# Mutating a minibinder against ADP-ribose pyrophosphatase

The target is ADP-ribose pyrophosphatase from the Patescibacteria group.

Target sequence: MIEWKLYLAKLLGKKRHTAYVLLEKEGKFLLVQESTSGIRGLWGLPGGGIDGGESPEQAAEREVEEESGFDVELIRKIAEIQDKKRNSVRHIFLGKIKSGELRIDKREHIDAGWFSKEEMQSLKLRGDWVIEAFDLI

Starting binder: SVEELRAEVKAYLEENPEITRDVINVLHVKFDVDDEEIEPEGYMEWLEEYLDYLVEMILEEAQ

Backbone model:
């Protein structure tokens, strides 16, 4: 039936929003090593999709807690990195730890670590947007 | 049926690589996966893992 093609077209027309945090501790930043098919072994910032009803800030805090175990304080928004090809926006925040200890969900991430801006340049990154985010701080 | 819808969606995407590219871009963002470029000849291979999710997303749009 033709009707589902109309719903597909509607789905494709929606702009997507994600939120990520440059979580700083003593001059280093938390990166997570992805385990998901397609990006397995690549490093990126903690973050992800914004759920319905959340602000970008709320999503950033939720994702960092889910992925790292940290309760974070967002210092400021760094950027909104547009991706026209994917019709999406990445909201990037600078943050610091309020409380918690590093815990990773092995179902989503292989590893996590603290890297300086210089050290991260030797990592295999999940996308150039990660470098763009670091360049803005 | 869902199985019939899946087959129809798959066949449609196989015939329409520009639409398939747009679908892949949505799924890249939704599942927070690799942003690397995929060549058109690799679209359906890549998409196979996500096709059931795509069908579900289409059905959710109908609600």
């Amino acid at each position: 039936m033709i009707e589902w093609k109309l719903y597909l077209a509607k789905l494709l027309g929606k702009k997507r929003h994600t939120a990520y945090v440059l979580l700083e501790k003593e001059g280093k930043f938390l990166l997570v090593q992805e385990s998901t098919s397609g990006i397995r072994g690549l490093w990126g910032l903690p973050g992800g999709g914004i759920d319905g009803g959340e602000s970008p800030e709320q999503a950033a805090e939720r994702e960092v807690e889910e992925e790292s175990g940290f309760d974070v304080e967002l210092i400021r928004k760094i950027a909104e990195i547009q991706d026209k090809k994917r019709n999406s926006v990445r909201h990037i925040f600078l943050g610091k730890i309020k409380s918690g200890e590093l815990r990773i969900d092995k179902r989503e991430h292989i590893d996590a670590g603290w890297f300086s801006k210089e050290e991260m340049q030797s990592l295999k990154l999940r996308g150039d947007w990660v470098i763009e985010a670091f360049d803005l701080i | 049926s869902v199985e019939e819808l899946r087959a129809e969606v798959k066949a449609y995407l196989e015939e329409n690589p520009e639409i398939t590219r747009d679908v892949i871009n949505v799924l890249h963002v939704k599942f927070d996966v690799d942003d690397e470029e995929i060549e058109p000849e690799g679209y359906m291979e890549w998409l196979e893992e996500y096709l059931d999710y795509l069908v579900e997303m289409i059905l959710e749009e109908a609600q």

All structures and mutation effects here are computed, with none measured by experiment.

## Glu49 to Pro, Glu61 to Phe

Binder Glu49, in helix 3, hydrogen-bonds to target Ser37, while binder Glu61 touches target Tyr7 and Leu11 and salt-bridges Lys14. For the Pro49/Phe61 mutant, predicted binding deteriorates. No reliable pose emerges; proline may disturb the helix, and phenylalanine cannot keep the salt bridge.

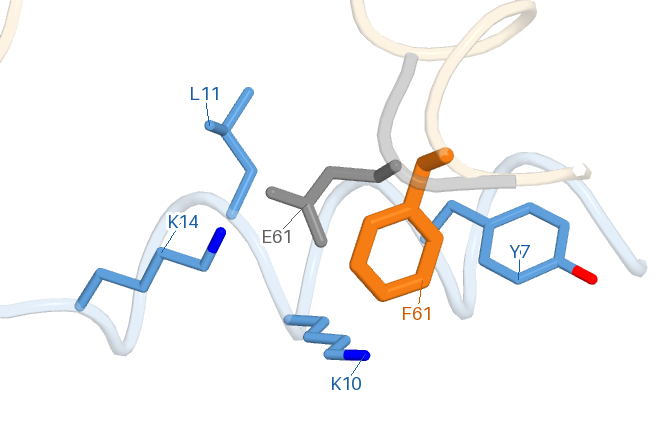
Glu61 to Phe, overlaid on the earlier pose, with the old side chain gray, the new one orange, and target Tyr7, Lys10, Leu11 and Lys14 blue. Here and below, any dashes link polar atoms that lie close in one sampled model; the description keeps to bonds found in a majority of the models.

## Val23 to Tyr, Ile58 to Ala

Val23 in binder helix 2 rests against target Leu12, and Ile58 in helix 3 against target Trp4 and Leu8. Tyr23 with Ala58: likely a poorer binder than the starting design. Its placement is uncertain, but tyrosine may crowd this nonpolar patch while alanine underfills it.

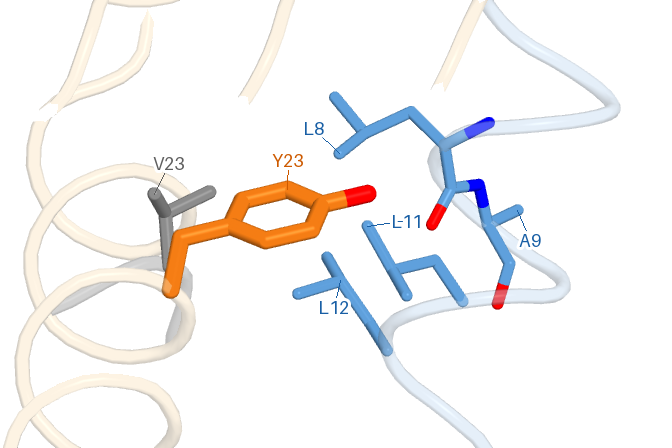
Val23 to Tyr, overlaid on the earlier pose, with target Leu8, Leu11 and Leu12.

## Val23 to Leu, Leu54 to Val

Binder Val23 touches target Leu12, and Leu54 in helix 3 grazes target Leu8 and Leu11. When Leu23 and Val54 are introduced, contact with the target is predicted to weaken. The new contacts are unresolved. Both mutations stay nonpolar, so shape may matter here.

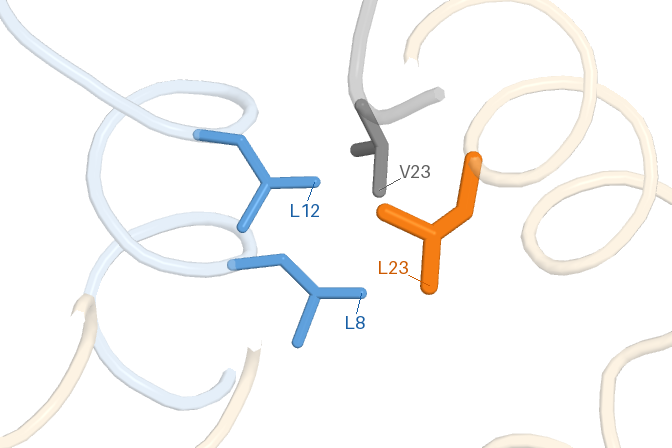
Val23 to Leu, with target Leu8 and Leu12.

## Met57 to Leu, Ala62 to Tyr

Late in binder helix 3, Met57 meets target Leu11 and Ala62 meets target Tyr7. The binder with Leu57 and Tyr62 is expected to bind less avidly than the starting design. It docks ambiguously; leucine may lack methionine's reach, or tyrosine may be too bulky.

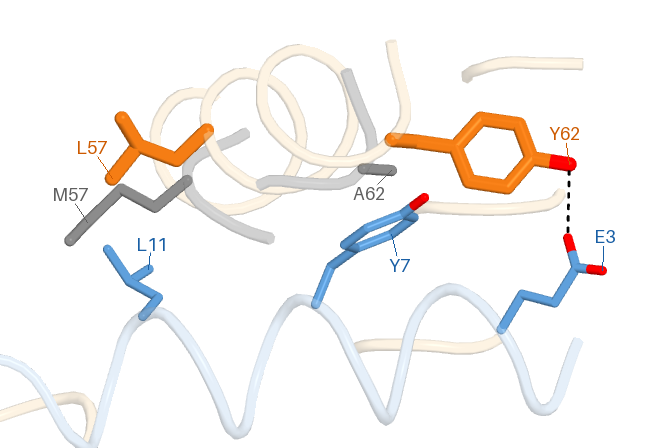
Met57 to Leu and Ala62 to Tyr, with target Glu3, Tyr7 and Leu11.

## Glu8 to Asp, Phe31 to Leu

Glu8 in binder helix 1 touches and hydrogen-bonds to target Trp4; Phe31 in helix 2 has no lasting target contact. For the Asp8/Leu31 mutant, predicted binding improves, and both mutations carry forward.

Asp8 touches Trp4 without the hydrogen bond, and Leu31 stays off the interface. Binder Asp34 leaves target Ile39, meets Arg86 and gains salt bridges to Arg90 and Arg126. That charge pairing may explain the gain, though neither mutation can be credited alone.

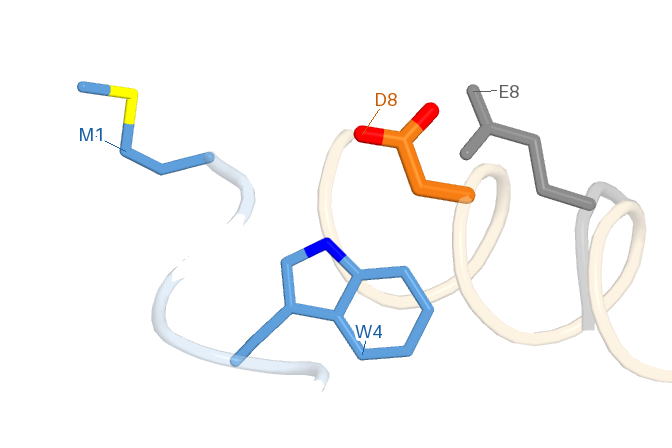
Glu8 to Asp, with target Met1 and Trp4.

## Val29 to Gly, Glu61 to Leu

Val29 in binder helix 2 nestles against target Arg16, Arg86 and Ser88. Binder Glu61 touches target Tyr7 and Lys10 and pairs with Lys14. Gly29 with Leu61: predicted to be a poorer binder than the best design so far. The pose is unreliable; lost packing, a looser helix or the missing charge could be responsible.

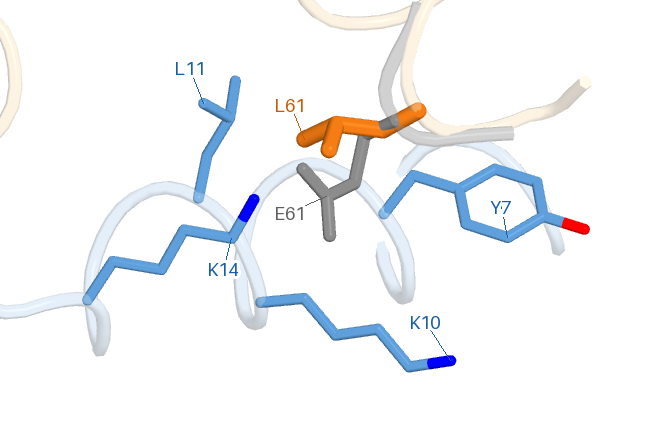
Glu61 to Leu, overlaid on the earlier pose, with target Tyr7, Lys10 and Lys14.

## Asp22 to Ala, Asn25 to Asp

In binder helix 2, Asp22 touches target Leu12 and Asn25 touches target Arg86. With Ala22 and Asp25, modelled contact weakens. An acid near arginine looks favorable, and without a trustworthy structure the loss remains unexplained.

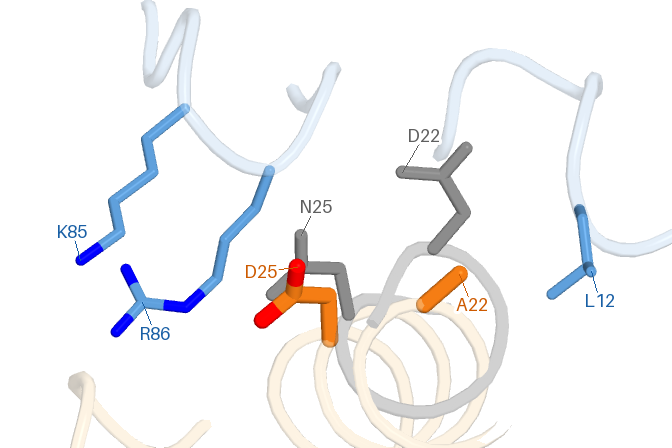
Asp22 to Ala and Asn25 to Asp, with target Leu12, Lys85 and Arg86.

## Val26 to Ala, Asp32 to Glu

Val26 in binder helix 2 contacts target Leu12 and Arg16. Asp32, in the binder's loop, hydrogen-bonds to target Tyr20 and holds Arg126 by a salt bridge and a backbone hydrogen bond, close to target Glu34. The Ala26/Glu32 binder is expected to bind far less avidly than the best design so far. No clear pose results. Alanine may leave a gap, and the longer acid may misalign the polar contacts.

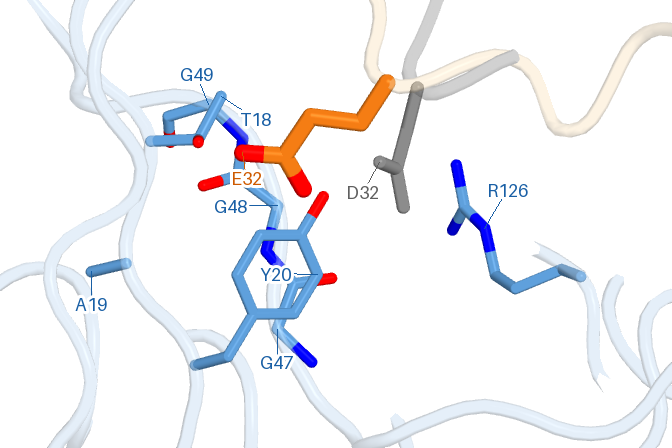
Asp32 to Glu, overlaid on the earlier pose, with target Thr18, Tyr20 and Arg126.

## Asp8 to Tyr, Val9 to Trp

Both residues, in binder helix 1, lie against target Trp4. For the Tyr8/Trp9 mutant, predicted binding deteriorates sharply. The complex is poorly defined, perhaps because two large rings crowd Trp4.

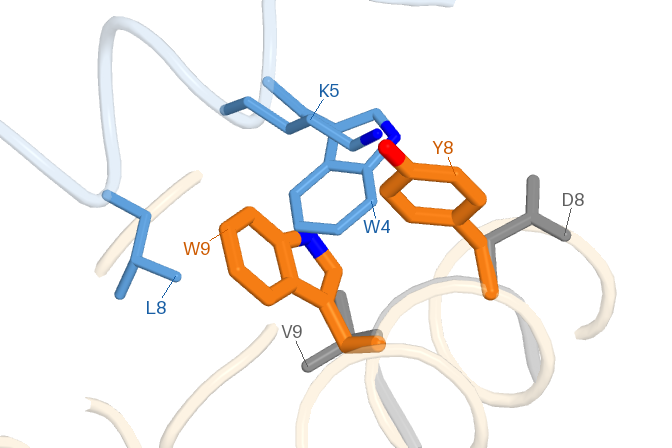
Asp8 to Tyr and Val9 to Trp, overlaid on the earlier pose, with target Trp4, Lys5 and Leu8.

## Asn25 to Gly, Asp32 to Ala

Binder Asn25 touches target Arg86, and binder Asp32 engages target Tyr20 and Arg126. Gly25 with Ala32: a poorer binder than the best design so far, by prediction. The geometry is uncertain, but alanine cannot form a salt bridge and glycine may loosen helix 2.

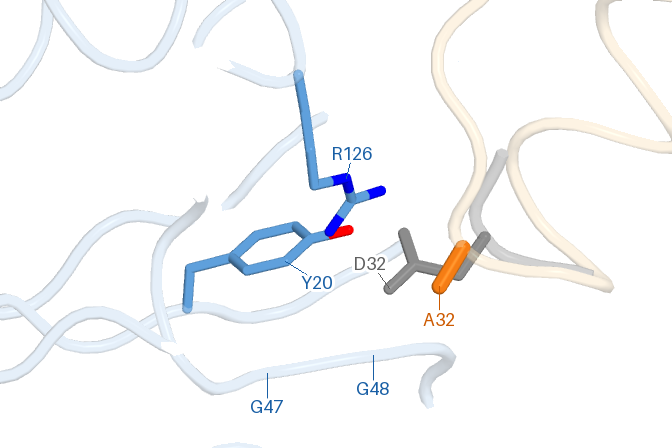
Asp32 to Ala, with target Tyr20, Gly47, Gly48 and Arg126.

## Val29 to Glu, Leu54 to Tyr

Binder Val29 sits among target Arg16, Arg86 and Ser88; binder Leu54 brushes target Leu8 and Leu11. When Glu29 and Tyr54 are introduced, contact is expected to weaken greatly. No dependable pose appears. Glutamate may fit badly despite the nearby arginines, or tyrosine may disrupt helix packing.

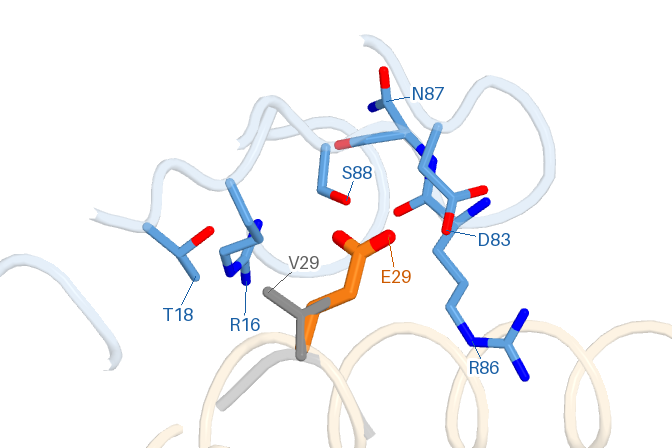
Val29 to Glu, overlaid on the earlier pose, with target Arg16, Asp83, Arg86 and Ser88.

## Val9 to Ile, Leu51 to Phe

Binder Val9 touches target Trp4, while Leu51 in helix 3 makes no consistent target contact. The Ile9/Phe51 binder is expected to bind more avidly than the best design so far, and both mutations are kept.

Ile9 still touches Trp4, and Phe51 finds no steady target partner. Binder Asn25 gains a hydrogen bond to the target Lys85 backbone, binder Asp34 trades packing against target Arg86 for Ile39, and binder Val23 leaves target Leu12. Modest extra bulk may improve packing at Trp4 or within the binder.

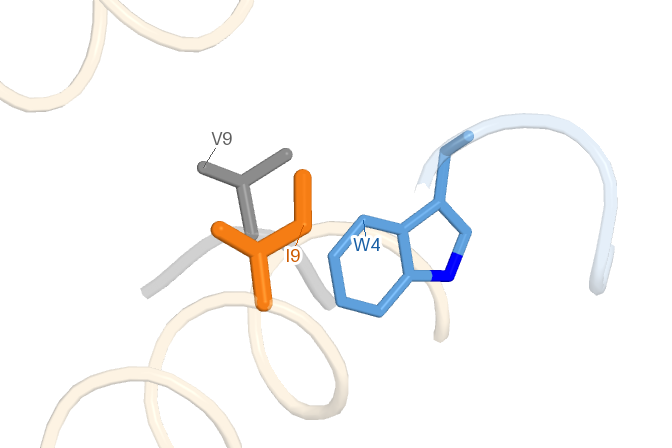
Val9 to Ile, with target Trp4.

## Asp32 to Leu, Ile58 to Glu

Binder Asp32 bonds to target Tyr20 and Arg126; binder Ile58 now contacts target Trp4, Tyr7 and Leu8. For the Leu32/Glu58 mutant, predicted binding deteriorates severely. It cannot be placed reliably, plausibly because a nonpolar group enters a polar site and a charge enters a nonpolar one.

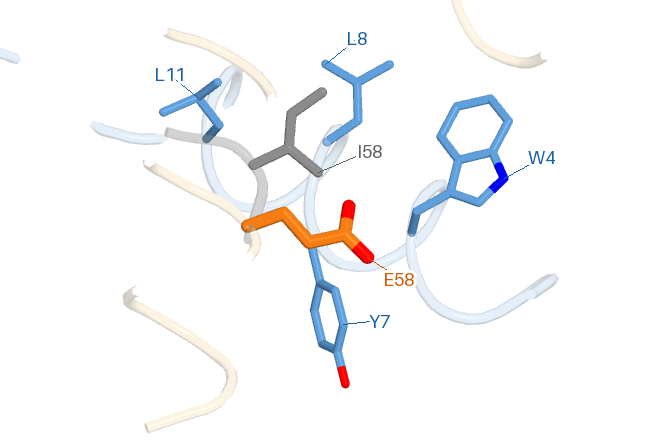
Ile58 to Glu, overlaid on the earlier pose, with target Trp4, Tyr7, Leu8 and Leu11.

## Glu61 to Leu, Ala62 to Asn

Binder Glu61 lies along target Tyr7, Lys10 and Leu11 and salt-bridges Lys14; binder Ala62 also touches Tyr7. Leu61 with Asn62: predicted to be a far poorer binder than the best design so far. The contacts are unresolved, but the lost charge and a larger polar neighbor for Tyr7 could both contribute.

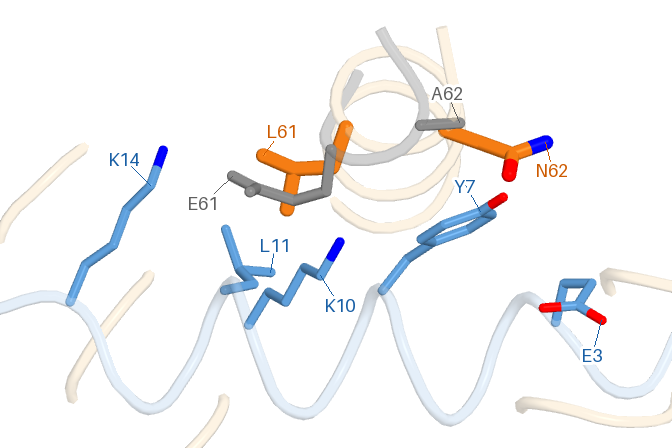
Glu61 to Leu and Ala62 to Asn, overlaid on the earlier pose, with target Tyr7, Lys10 and Lys14.

## Asp32 to His, Asp34 to Trp

In the binder's loop, Asp32 holds target Tyr20 and Arg126. Binder Asp34 touches target Ile39, salt-bridges Arg90 and Arg126, and hydrogen-bonds to Trp129. With His32 and Trp34, modelled contact weakens drastically.

His32 only grazes target Thr36, and Trp34 keeps just Ile39. Binder Val26 and Ile58 lose target Leu12 and Trp4, respectively, although binder Glu61 gains packing against target Lys14. The vanished salt bridges and hydrogen bonds are the likely cause.

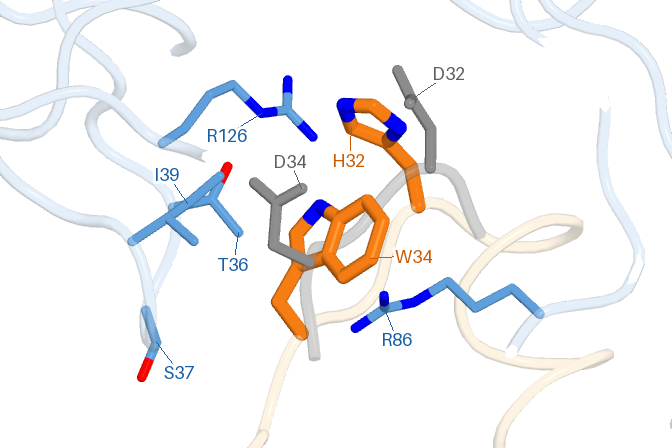
Asp32 to His and Asp34 to Trp, with the old binder overlaid on the new pose, beside target Thr36, Ile39, Arg86 and Arg126.

## Ile9 to Tyr, Val29 to Tyr

Binder Ile9 contacts target Trp4, and binder Val29 contacts target Arg16, Arg86 and Ser88. The binder with both tyrosines is expected to bind far less avidly than the best design so far. No convincing arrangement emerges; either site may lack room for a ring.

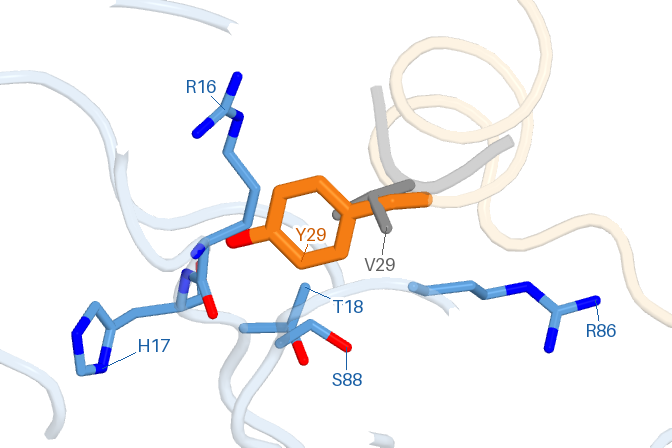
Val29 to Tyr, with target Arg16, Thr18, Arg86 and Ser88.

## His28 to Leu, Gly42 to Asp

His28 in binder helix 2 only skims target Arg86, and Gly42 in helix 3 has no stable target contact. For the Leu28/Asp42 mutant, predicted binding improves greatly, and both mutations carry forward.

Leu28 still skims Arg86, and Asp42 stays off the interface. Binder Val23 regains target Leu12, while binder Asp34 loses target Ile39. Binder Asp32 and Asp34 approach the like charges of target Glu67 and Asp83, respectively. These contacts do not explain so large a gain; a steadier binder fold is one possibility.

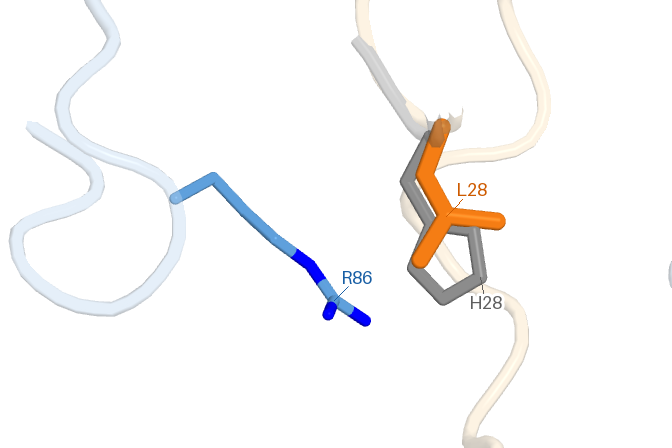
His28 to Leu, with target Arg86.

## The resulting design and what the target favors

The best design overall carries Glu8 to Asp, Val9 to Ile, His28 to Leu, Phe31 to Leu, Gly42 to Asp and Leu51 to Phe. It is predicted to bind far better than the start, with a confidently modelled interface.

Final binder: SVEELRADIKAYLEENPEITRDVINVLLVKLDVDDEEIEPEDYMEWLEEYFDYLVEMILEEAQ

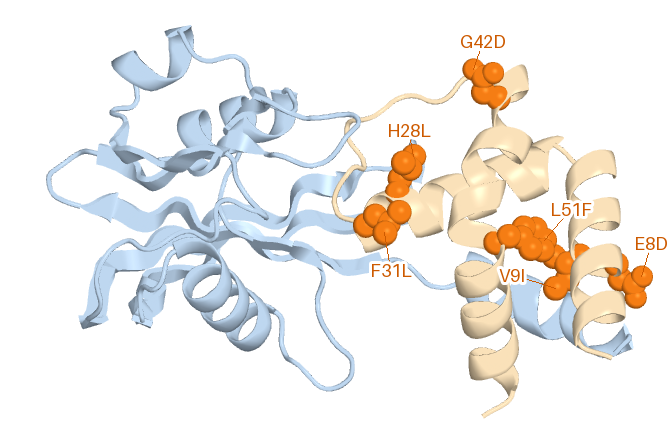
The final complex, with the target pale blue, the binder pale orange and the mutated side chains as orange spheres.

The predictions favor largely nonpolar cover for target Trp4, Tyr7, Leu8, Leu11 and Leu12, supplied by binder Leu5, Ile9, Tyr12, Val23, Met57, Ile58 and a small Ala62. At its edge, acidic Glu61 pairs with target Lys10 and Lys14. In helix 2 they favor compact Val26 and Val29 against target Arg16, and polar Asn25 bonding to target Lys85 and Arg86.

They also favor an acidic binder loop: Asp32 for target Tyr20 and Arg126, Asp34 and Asp35 for target Arg90 and Arg126, and Glu37 for target Lys85 and Arg86.

Because the mutations come in pairs, single-position lessons remain inferences. The predictions disfavor replacing binder Asp32, removing the charge at 61, placing rings at 9 or 29, shrinking or charging 58, and enlarging 62. They favor keeping these anchors, making only conservative changes beside target Trp4, and exploring positions with little direct target contact.